# Reading an Interface Mutation by Mutation: A Minibinder on a PASTA Domain

The target was a PASTA domain-containing protein from an Erysipelotrichaceae bacterium, and the sequence below may be only one domain of it. PASTA domains are best known from bacterial penicillin-binding proteins and serine/threonine kinases.

Target sequence: MPYISKKRATEYGYDNPNLQTIQVPDKYPITDAKRWLKENGYLYKNHRKTTNYNRFIQNDVIRGAQYYSKTLPNGIILTFQKF

The site combined strand residues (Gln20, Gln23, Tyr53, Arg55, the run from Gln66 to Thr71, Ile77 and Thr79) with loop residues (Thr50, Thr51, Asn52, Val61, Arg63 and Ala65). It was largely polar, with tyrosines offering flat aromatic surface and arginines offering positive charge.

The binder was a 79-residue minibinder. Its first strand ran beside the target's Tyr67 and Ser69, its first helix covered much of the remaining site, and the loop after that helix approached Val61 and Arg63.

Starting design: SILIKQELTADELEELLYVIGEDEDLKGKILKVIFIDKEGKTVVIKGKVTPKFLKKILKIFKKFAKENGPVTVIIEEEQ

Co-folded model of the target and the binder:
């Protein structure tokens, strides 16, 4: 199960309003991923499987935004949008 | 306008391409995609935002990165 503390989540920008999507490696059971997201106040009910990730949308796309990604030590990929 | 300008891994690029493919405002637009290695070697790809084009981008990226190491990716929406 991926574990990351609330303080570390804030440092990585999980609570940043520009966070567009969280991608959890599919090696983590979907129930563990959803529990972690729920416990940290993220949207968890709607997910889509990609090649190696379960993707959880956090915000709508902002038109004209530039995207950037950050990979956490546990393999979670964060997608941010900057306007 | 610039959509992406970042050194990326293949996994990061693939997940960003999923985001681009789901963006209704980009549907049917022309993208200019540029891969640049640390030596300045460059690949330029242009195409319409379609599932086939996005898969082609990822295939070309993987080959370029395998041969040349870390890759900066620039994706621009053309007018």
């Amino acid at each position: 199960m991926p574990y990351i503390s609330k303080k570390r989540a804030t440092e990585y920008g999980y609570d940043n309003p520009n966070l567009q999507t969280i991608q959890v490696p599919d090696k983590y059971p979907i129930t563990d991923a959803k529990r972690w997201l729920k416990e940290n106040g993220y949207l968890y009910k709607n997910h889509r499987k990609t090649t190696n990730y379960n993707r959880f949308i956090q915000n709508d796309v902002i038109r004209g935004a530039q995207y950037y990604s950050k990979t956490l030590p546990n393999g979670i990929i964060l997608t941010f949008q900057k306007f | 306008s610039i959509l992406i300008k970042q050194e990326l891994t293949a996994d990061e690029l693939e997940e960003l391409l999923y985001v681009i493919g789901e963006d209704e405002d980009l549907k049917g637009k022309i993208l200019k995609v540029i891969f640049i290695d640390k030596e300045g070697k460059t690949v330029v790809i242009k195409g319409k935002v379609t599932p086939k084009f996005l898969k082609k981008i990822l295939k070309i990226f993987k080959k370029f990165a395998k041969e040349n190491g870390p890759v900066t990716v620039i994706i621009e929406e053309e007018q």

Both the structures and the outcomes here are computed: a prediction model's view of the interface, not a laboratory assay, decided how each candidate was judged. Whether any of these designs really binds is unknown. Each candidate was compared with the working design, meaning the best one so far.

## 1. Candidate 1: Glu22Ser

When introduced into this binder, Glu22Ser was predicted to impair binding to the target, so the working design stayed as it was. Glu22, near the end of the binder's first helix, had formed salt bridges with the target's Arg48 and Arg55. Serine is short and uncharged and cannot replace them, which may explain the decline. The model gave no reliable arrangement for the variant, so its new contacts are unknown.

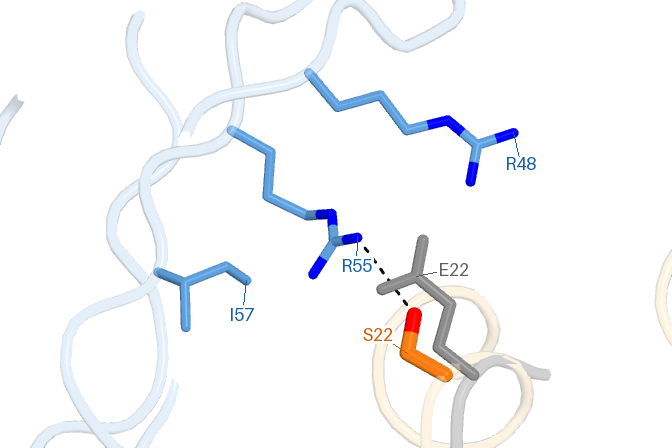
Close-up of Glu22Ser with target residues Arg48, Arg55 and Ile57; the old side chain is gray, the new one orange and the target blue. The close-ups each come from a single predicted structure, whose polar contacts are dashed; the discussion ignores those that don't recur across predictions.

## 2. Candidate 2: Leu3Val, Glu12Gln and Val33Ile

The variant carrying Leu3Val, Glu12Gln and Val33Ile was predicted to associate with the target less readily than the working design, and it was not carried forward. Leu3, on the first strand, had paired backbone to backbone with the target's Tyr67. Glu12, on the first helix, had lain against Ser69 and hydrogen-bonded to Thr71. Val33, on the second strand, had no steady target contact. The complex could not be placed with confidence, and the three mutations cannot be separated.

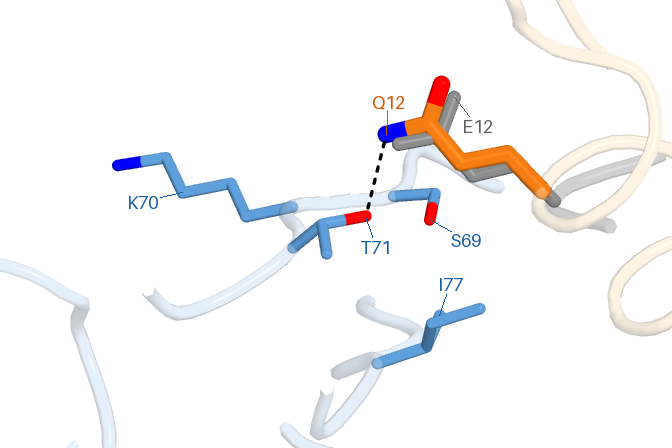
Close-up of Glu12Gln with target residues Ser69, Lys70, Thr71 and Ile77.

## 3. Candidate 3: Glu12Lys

Per the model, Glu12Lys probably impaired recognition of the target, and by a large margin; the working design was kept. Here position 12 changed alone. Its glutamate had rested against the target's Ser69 and hydrogen-bonded to Thr71. Lysine reverses the charge and is longer, and one or both changes may have been poorly tolerated there. No dependable pose emerged to show where the lysine went.

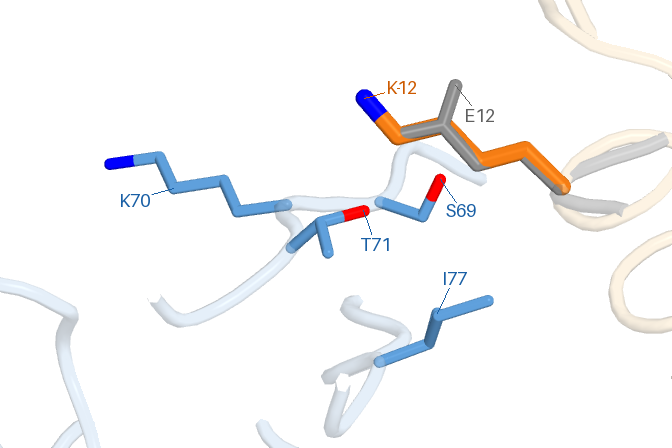
Close-up of Glu12Lys with target residues Ser69, Lys70, Thr71 and Ile77.

## 4. Candidate 4: Leu3Asn

Introduce Leu3Asn and what you got was a large predicted decline in binding, so the working design did not change. The recorded contact of Leu3 was a backbone pairing with the target's Tyr67, which does not depend directly on the side chain. The likelier loss was leucine's greasy character beside that tyrosine, since asparagine is polar. This remains an inference, because the variant's pose was uncertain.

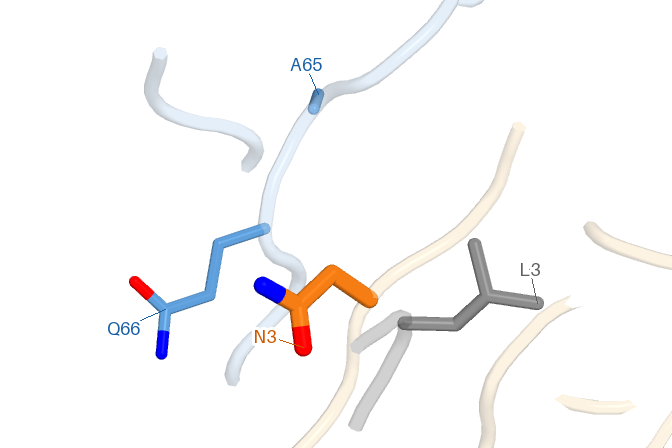
Close-up of Leu3Asn with target residues Ala65 and Gln66.

## 5. Candidate 5: Glu15His, Val19Thr and Glu22Ser

As a variant of the working design, the combination of Glu15His, Val19Thr and Glu22Ser was a far stronger predicted binder, and it became the new working design. All three positions lie on the first helix. His15 kept glutamate's contacts with the target's Gln23, Thr50 and Tyr53, while the backbone at 15 gained a hydrogen bond to Arg55. Thr19 still touched Tyr67 and added hydrogen bonds to Gln20 and Arg55, which a valine side chain cannot make. Ser22 gave up the arginine salt bridges and only grazed Val61. Elsewhere, the binder's Leu16 now packed against Tyr68. Threonine's polarity plausibly helped, but the three mutations arrived together and none can claim the gain.

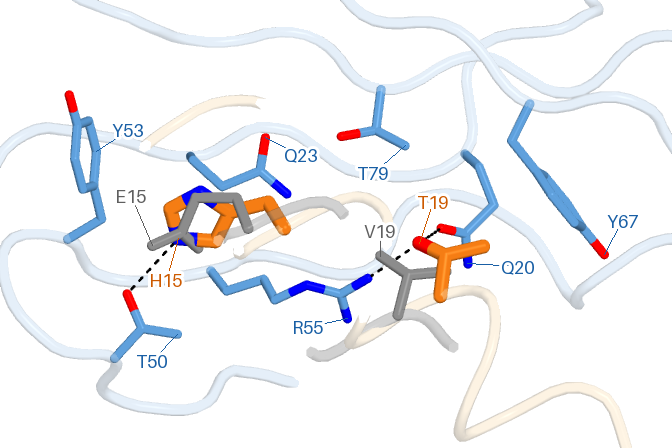
Close-up of Glu15His and Val19Thr with target residues Gln20, Gln23, Thr50, Tyr53, Arg55, Tyr67 and Thr79.

## 6. Candidate 6: Glu14Thr and Glu24Asp

The effect of Glu14Thr and Glu24Asp on predicted binding, judged against the working design, was a large reduction, and neither was kept. Glu14, on the first helix, had hydrogen-bonded to both the backbone and the side chain of the target's Thr51. Threonine is shorter and uncharged, so it may not have reached. Glu24, in the following loop, had no steady target contact. The pair was not tested separately, and its pose was unreliable.

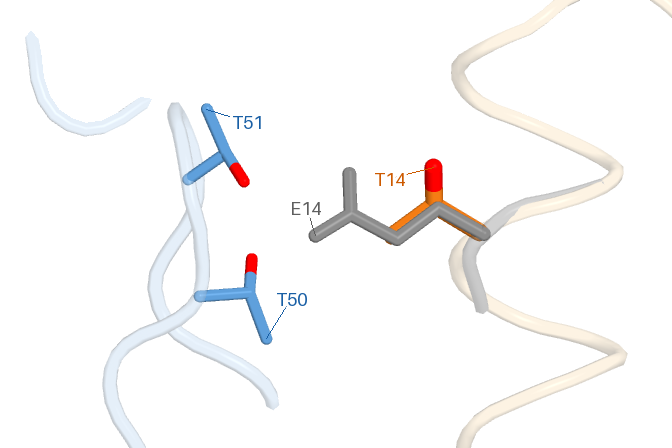
Close-up of Glu14Thr, laid onto the earlier design's pose, with target residues Thr50 and Thr51.

## 7. Candidate 7: Leu8Val

When introduced into this binder, Leu8Val was predicted to improve binding to the target, and it was carried forward. Leu8 sits in the loop before the first helix, where it had made only marginal contact with the target's Ser69. Valine, slightly smaller, made no steady contact at all. The contacts therefore do not explain the gain.

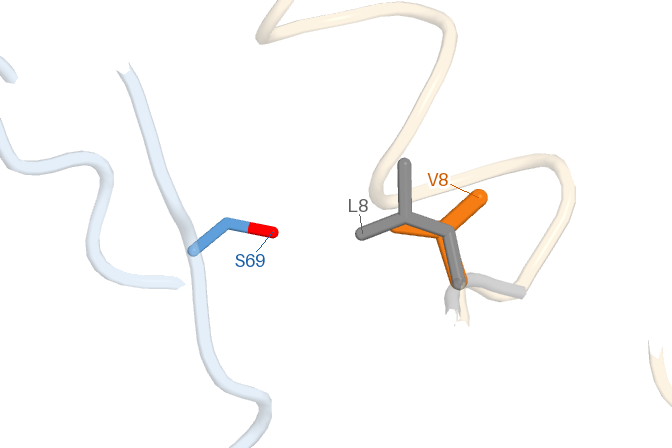
Close-up of Leu8Val with target residue Ser69.

## 8. Candidate 8: Leu16Arg and Tyr18Asp

The variant with Leu16Arg and Tyr18Asp was predicted to associate with the target far less readily than the working design, which was retained. On the first helix, Leu16 had packed against the target's Tyr67, Tyr68 and Ser69, and Tyr18 against Thr50 and Arg55. Both mutations put charge where a greasy or aromatic side chain had been, a likely cost at packed positions. The model settled on no clear pose, and the two effects cannot be divided.

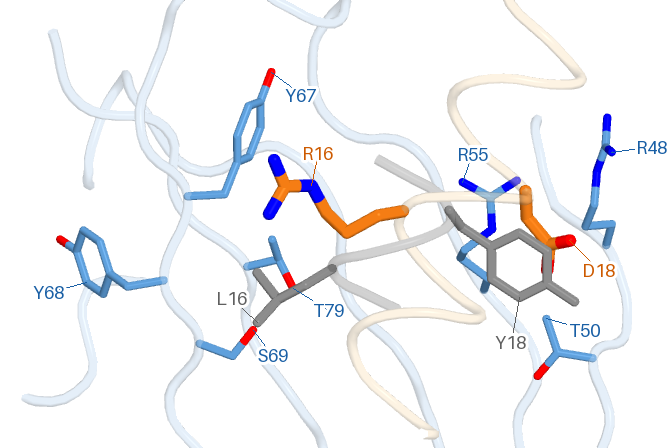
Close-up of Tyr18Asp and Leu16Arg with target residues Arg48, Thr50, Arg55, Tyr67, Tyr68, Ser69 and Thr79.

## 9. Candidate 9: His15Glu, Ser22Glu and Asp23Asn

Per the model, His15Glu, Ser22Glu and Asp23Asn together probably left recognition of the target intact; with no clear gain, they were not adopted. Glu15 kept most of histidine's contacts and added a salt bridge with the target's Arg55. Glu22 regained salt bridges with Arg48 and Arg55. Asn23, in the loop after the helix, still touched Val61 but lost aspartate's hydrogen bond to Tyr67. Hydrogen bonds from Glu14 to Thr51's backbone and from Thr19 to Gln20 also disappeared, as did Glu12's contact with Ile77. The new charge pairs may simply have offset those losses.

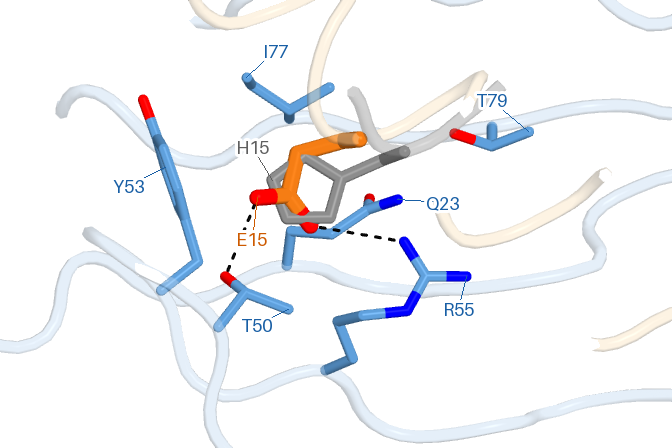
Close-up of His15Glu with target residues Gln23, Thr50, Tyr53, Arg55, Ile77 and Thr79.

## 10. Candidate 10: Glu12Gln, His15Glu and Tyr18Asp

Introduce Glu12Gln, His15Glu and Tyr18Asp and what you got was a large predicted decline in binding; the working design stood. This time the contacts were visible. Gln12 kept a hydrogen bond to the target's Thr71 but lost its packing on Ser69 and Ile77. Glu15 gained a salt bridge with Arg55. Asp18 formed salt bridges with Arg48 and Arg55 but no longer packed on Thr50. One plausible reading is that added charge did not repay the loss of tyrosine's broad aromatic surface, though the trio was never separated.

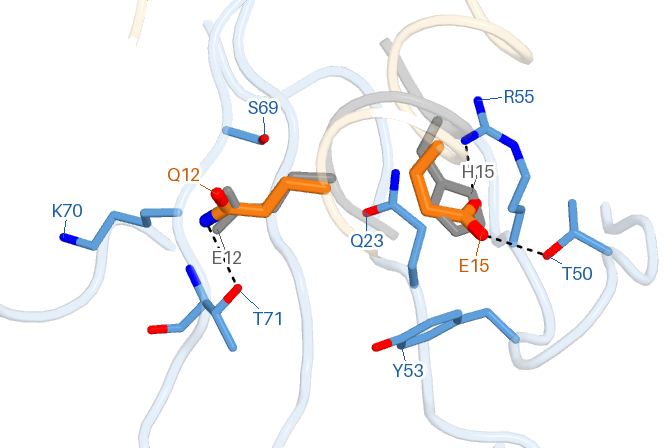
Close-up of His15Glu and Glu12Gln with target residues Gln23, Thr50, Tyr53, Arg55, Ser69, Lys70 and Thr71.

## 11. Candidate 11: His15Met

As a variant of the working design, His15Met was a weaker predicted binder of the target, and it was set aside. Met15 still packed against the target's Gln23, Tyr53 and Arg55 and added Ile77. It lost contact with Thr50, including the hydrogen bond, and the backbone bond to Arg55. Glu14's hydrogen bonds to Thr51 went too. Methionine's greasy side chain probably suits this polar patch less well than one that can hydrogen-bond.

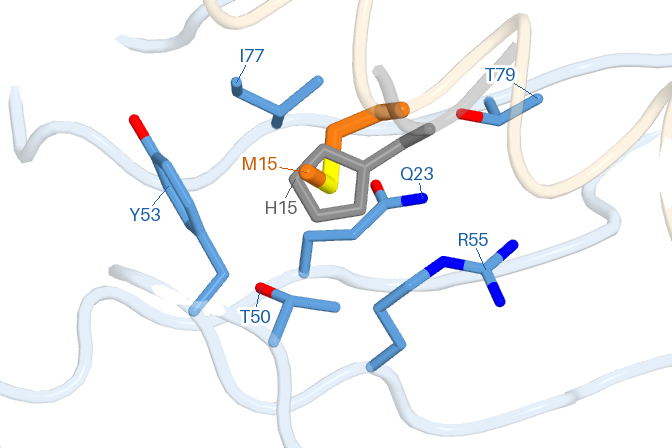
Close-up of His15Met with target residues Gln23, Thr50, Tyr53, Arg55, Ile77 and Thr79.

## 12. Candidate 12: Ile4Tyr and Gln6Ser

The effect of Ile4Tyr and Gln6Ser on predicted binding, judged against the working design, was a large reduction, so neither was retained. Both lie on the first strand. Ile4 had only brushed the target's Tyr67, whereas Gln6 had packed on Tyr68 and hydrogen-bonded to the backbone of Ser69. Serine is much shorter than glutamine and may not have spanned that distance. Tyrosine's extra bulk at position 4 could also have mattered, and the uncertain pose does not settle it.

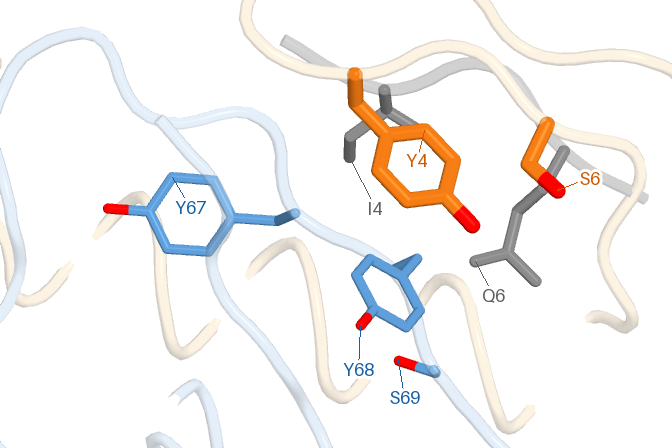
Close-up of Ile4Tyr and Gln6Ser with target residues Tyr67, Tyr68 and Ser69.

## 13. Candidate 13: Glu12Gln and Leu26Ala

When introduced into this binder, Glu12Gln and Leu26Ala were together predicted to improve binding to the target, and the pair entered the working design. Gln12 still packed on the target's Ser69 and Ile77 and hydrogen-bonded to Thr71, losing only the bond to Thr71's backbone. Ala26, in the loop after the first helix, made slight contact with Arg63 where leucine had made none that lasted. Thr19 also packed on Gln20. Glutamine is close to glutamate in size and still polar, which may be why the site accepted it. The gain belongs to the pair.

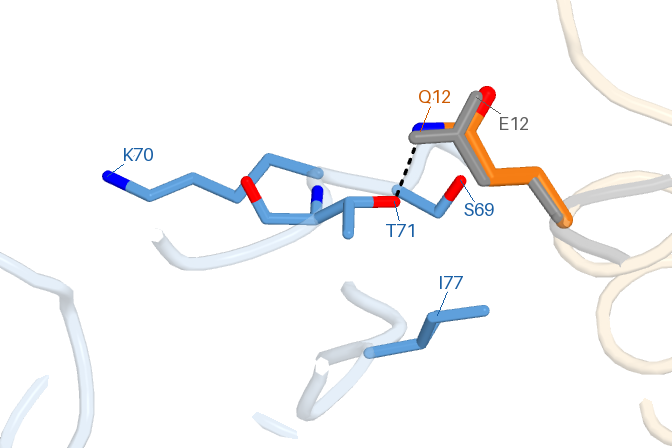
Close-up of Glu12Gln with target residues Ser69, Lys70, Thr71 and Ile77.

## 14. Candidate 14: Glu14Asn, Leu16Asn and Asp25Gln

The variant with Glu14Asn, Leu16Asn and Asp25Gln was predicted to associate with the target far less readily than the working design, which remained in place. Glu14 had hydrogen-bonded to the target's Thr51, Leu16 had packed on Tyr67, Tyr68 and Ser69, and Asp25, in the loop, had lain against Arg63. The mutations removed two negative charges and one greasy side chain, any of which could have hurt. Without a trustworthy pose, the blame cannot be assigned.

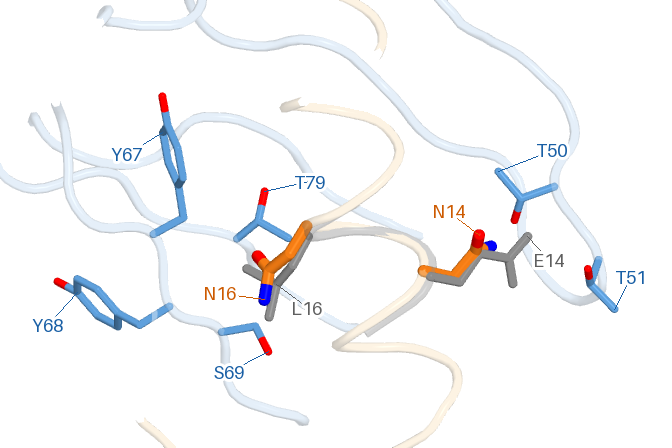
Close-up of Leu16Asn and Glu14Asn, laid onto the earlier design's pose, with target residues Thr50, Thr51, Tyr67, Tyr68, Ser69 and Thr79.

## 15. Candidate 15: Asp11Ser and Leu16Phe

Per the model, Asp11Ser and Leu16Phe together probably impaired recognition of the target severely, and the working design was unchanged. Asp11, early in the first helix, had hydrogen-bonded to the target's Tyr53 and packed against it. Serine is smaller and lacks the charge. Phenylalanine stays greasy but is bulkier than leucine, so it may not have fitted against Tyr67, Tyr68 and Ser69. The pose was unresolved and the two effects remain joined.

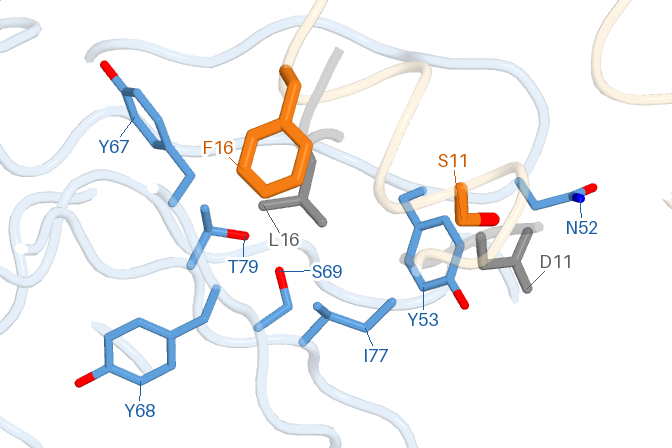
Close-up of Leu16Phe and Asp11Ser with target residues Asn52, Tyr53, Tyr67, Tyr68, Ser69, Ile77 and Thr79.

## 16. Candidate 16: Asp11Gly and Lys29Trp

Introduce Asp11Gly and Lys29Trp and what you got was again a large predicted decline in binding, and the working design was kept. Glycine has no side chain with which to hold the target's Tyr53, a likely part of the cost. Lys29, in the loop, had sat near Arg63, positive beside positive. Removing that clash did not rescue the pair, though tryptophan's bulk may have brought problems of its own.

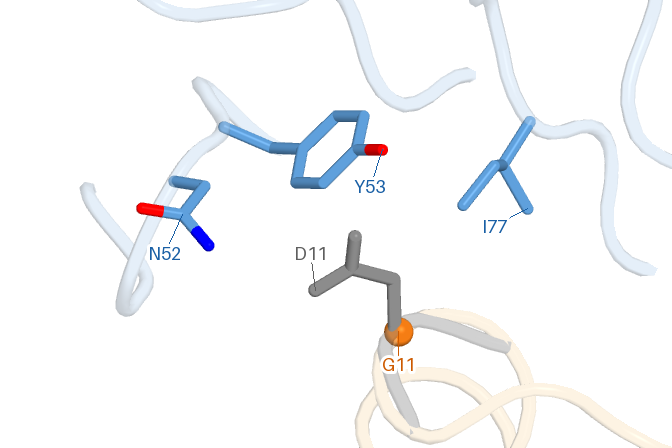
Close-up of Asp11Gly, laid onto the earlier design's pose, with target residues Asn52, Tyr53 and Ile77.

## 17. Candidate 17: Asp11Trp, Tyr18Val and Ile20Tyr

As a variant of the working design, the combination of Asp11Trp, Tyr18Val and Ile20Tyr was a far weaker predicted binder, and it was dropped. Trp11 replaced a small acidic partner of the target's Tyr53 with a large aromatic one. Val18 removed the ring that had packed on Thr50 and Arg55. Tyr20 enlarged a side chain resting on Tyr67. Any of these changes in size or chemistry could have contributed, and no firm pose separated them.

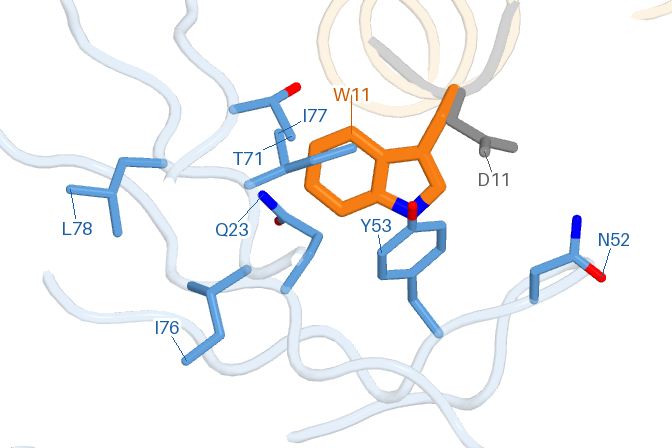
Close-up of Asp11Trp, laid onto the earlier design's pose, with target residues Gln23, Asn52, Tyr53, Thr71, Ile76, Ile77 and Leu78.

## 18. Candidate 18: Glu14Val and His15Gln

The effect of Glu14Val and His15Gln on predicted binding, judged against the working design, was a large reduction, and neither was taken up. Valine cannot make the side-chain hydrogen bonds that Glu14 had made to the target's Thr51, a probable contributor. Gln15 is polar, like the histidine that had contacted Gln23, Thr50 and Tyr53, so its share of the loss is harder to judge. The model offered no convincing pose.

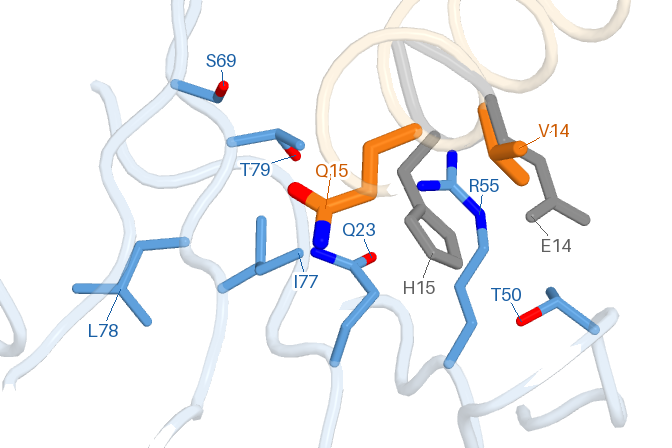
Close-up of His15Gln and Glu14Val, laid onto the earlier design's pose, with target residues Gln23, Thr50, Arg55, Ser69, Ile77, Leu78 and Thr79.

## The design that came through

The best design overall was the one formed at candidate 13. It differed from the start by Leu8Val, Glu12Gln, Glu15His, Val19Thr, Glu22Ser and Leu26Ala. It was predicted to bind far better than the starting design, with a confidently modelled interface.

Final design: SILIKQEVTADQLEHLLYTIGSDEDAKGKILKVIFIDKEGKTVVIKGKVTPKFLKKILKIFKKFAKENGPVTVIIEEEQ

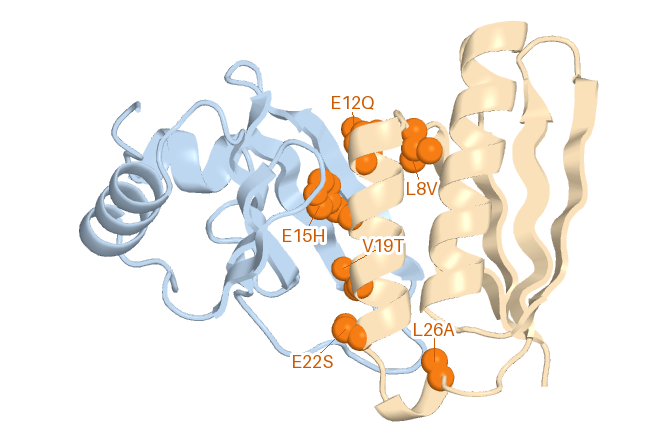
The whole final complex, with the target in pale blue, the binder in pale orange and the side chains that differ from the start as orange spheres.

## What this target wants from a binder

The predictions favored a first helix that meets the target with a specific mix of side chains. At position 11 they favored aspartate facing Tyr53, and at position 14 glutamate facing Thr51. Every replacement tried at either position came with a large predicted loss, though always alongside other mutations. The same doubt applies to position 16, where leucine against Tyr67 and Tyr68 outdid charged, polar and bulkier substitutes, and to position 18, where tyrosine packed on Thr50 and Arg55.

Position 12 favored a polar side chain that could reach Thr71: glutamate served, glutamine featured in a gain, and lysine alone was strongly disfavored. Position 15 favored histidine or glutamate near Thr50 and Tyr53, while methionine alone was worse. Threonine at 19, with hydrogen bonds to Gln20 and Arg55, looked promising but was never isolated. On the first strand, leucine at 3 was clearly preferred to asparagine, and glutamine at 6 is best kept.

Position 22 depended on its surroundings: losing glutamate hurt the starting design, yet serine sat comfortably in the improved one. Salt bridges to the target's arginines were thus no guarantee of a better prediction. The advice the predictions support is to avoid placing charge where the helix packs on tyrosines, shortening side chains that reach for Thr51 or Ser69, and adding bulk at snug positions. Small changes at the edge, such as valine at 8, deserve a try even when contacts give no reason for them.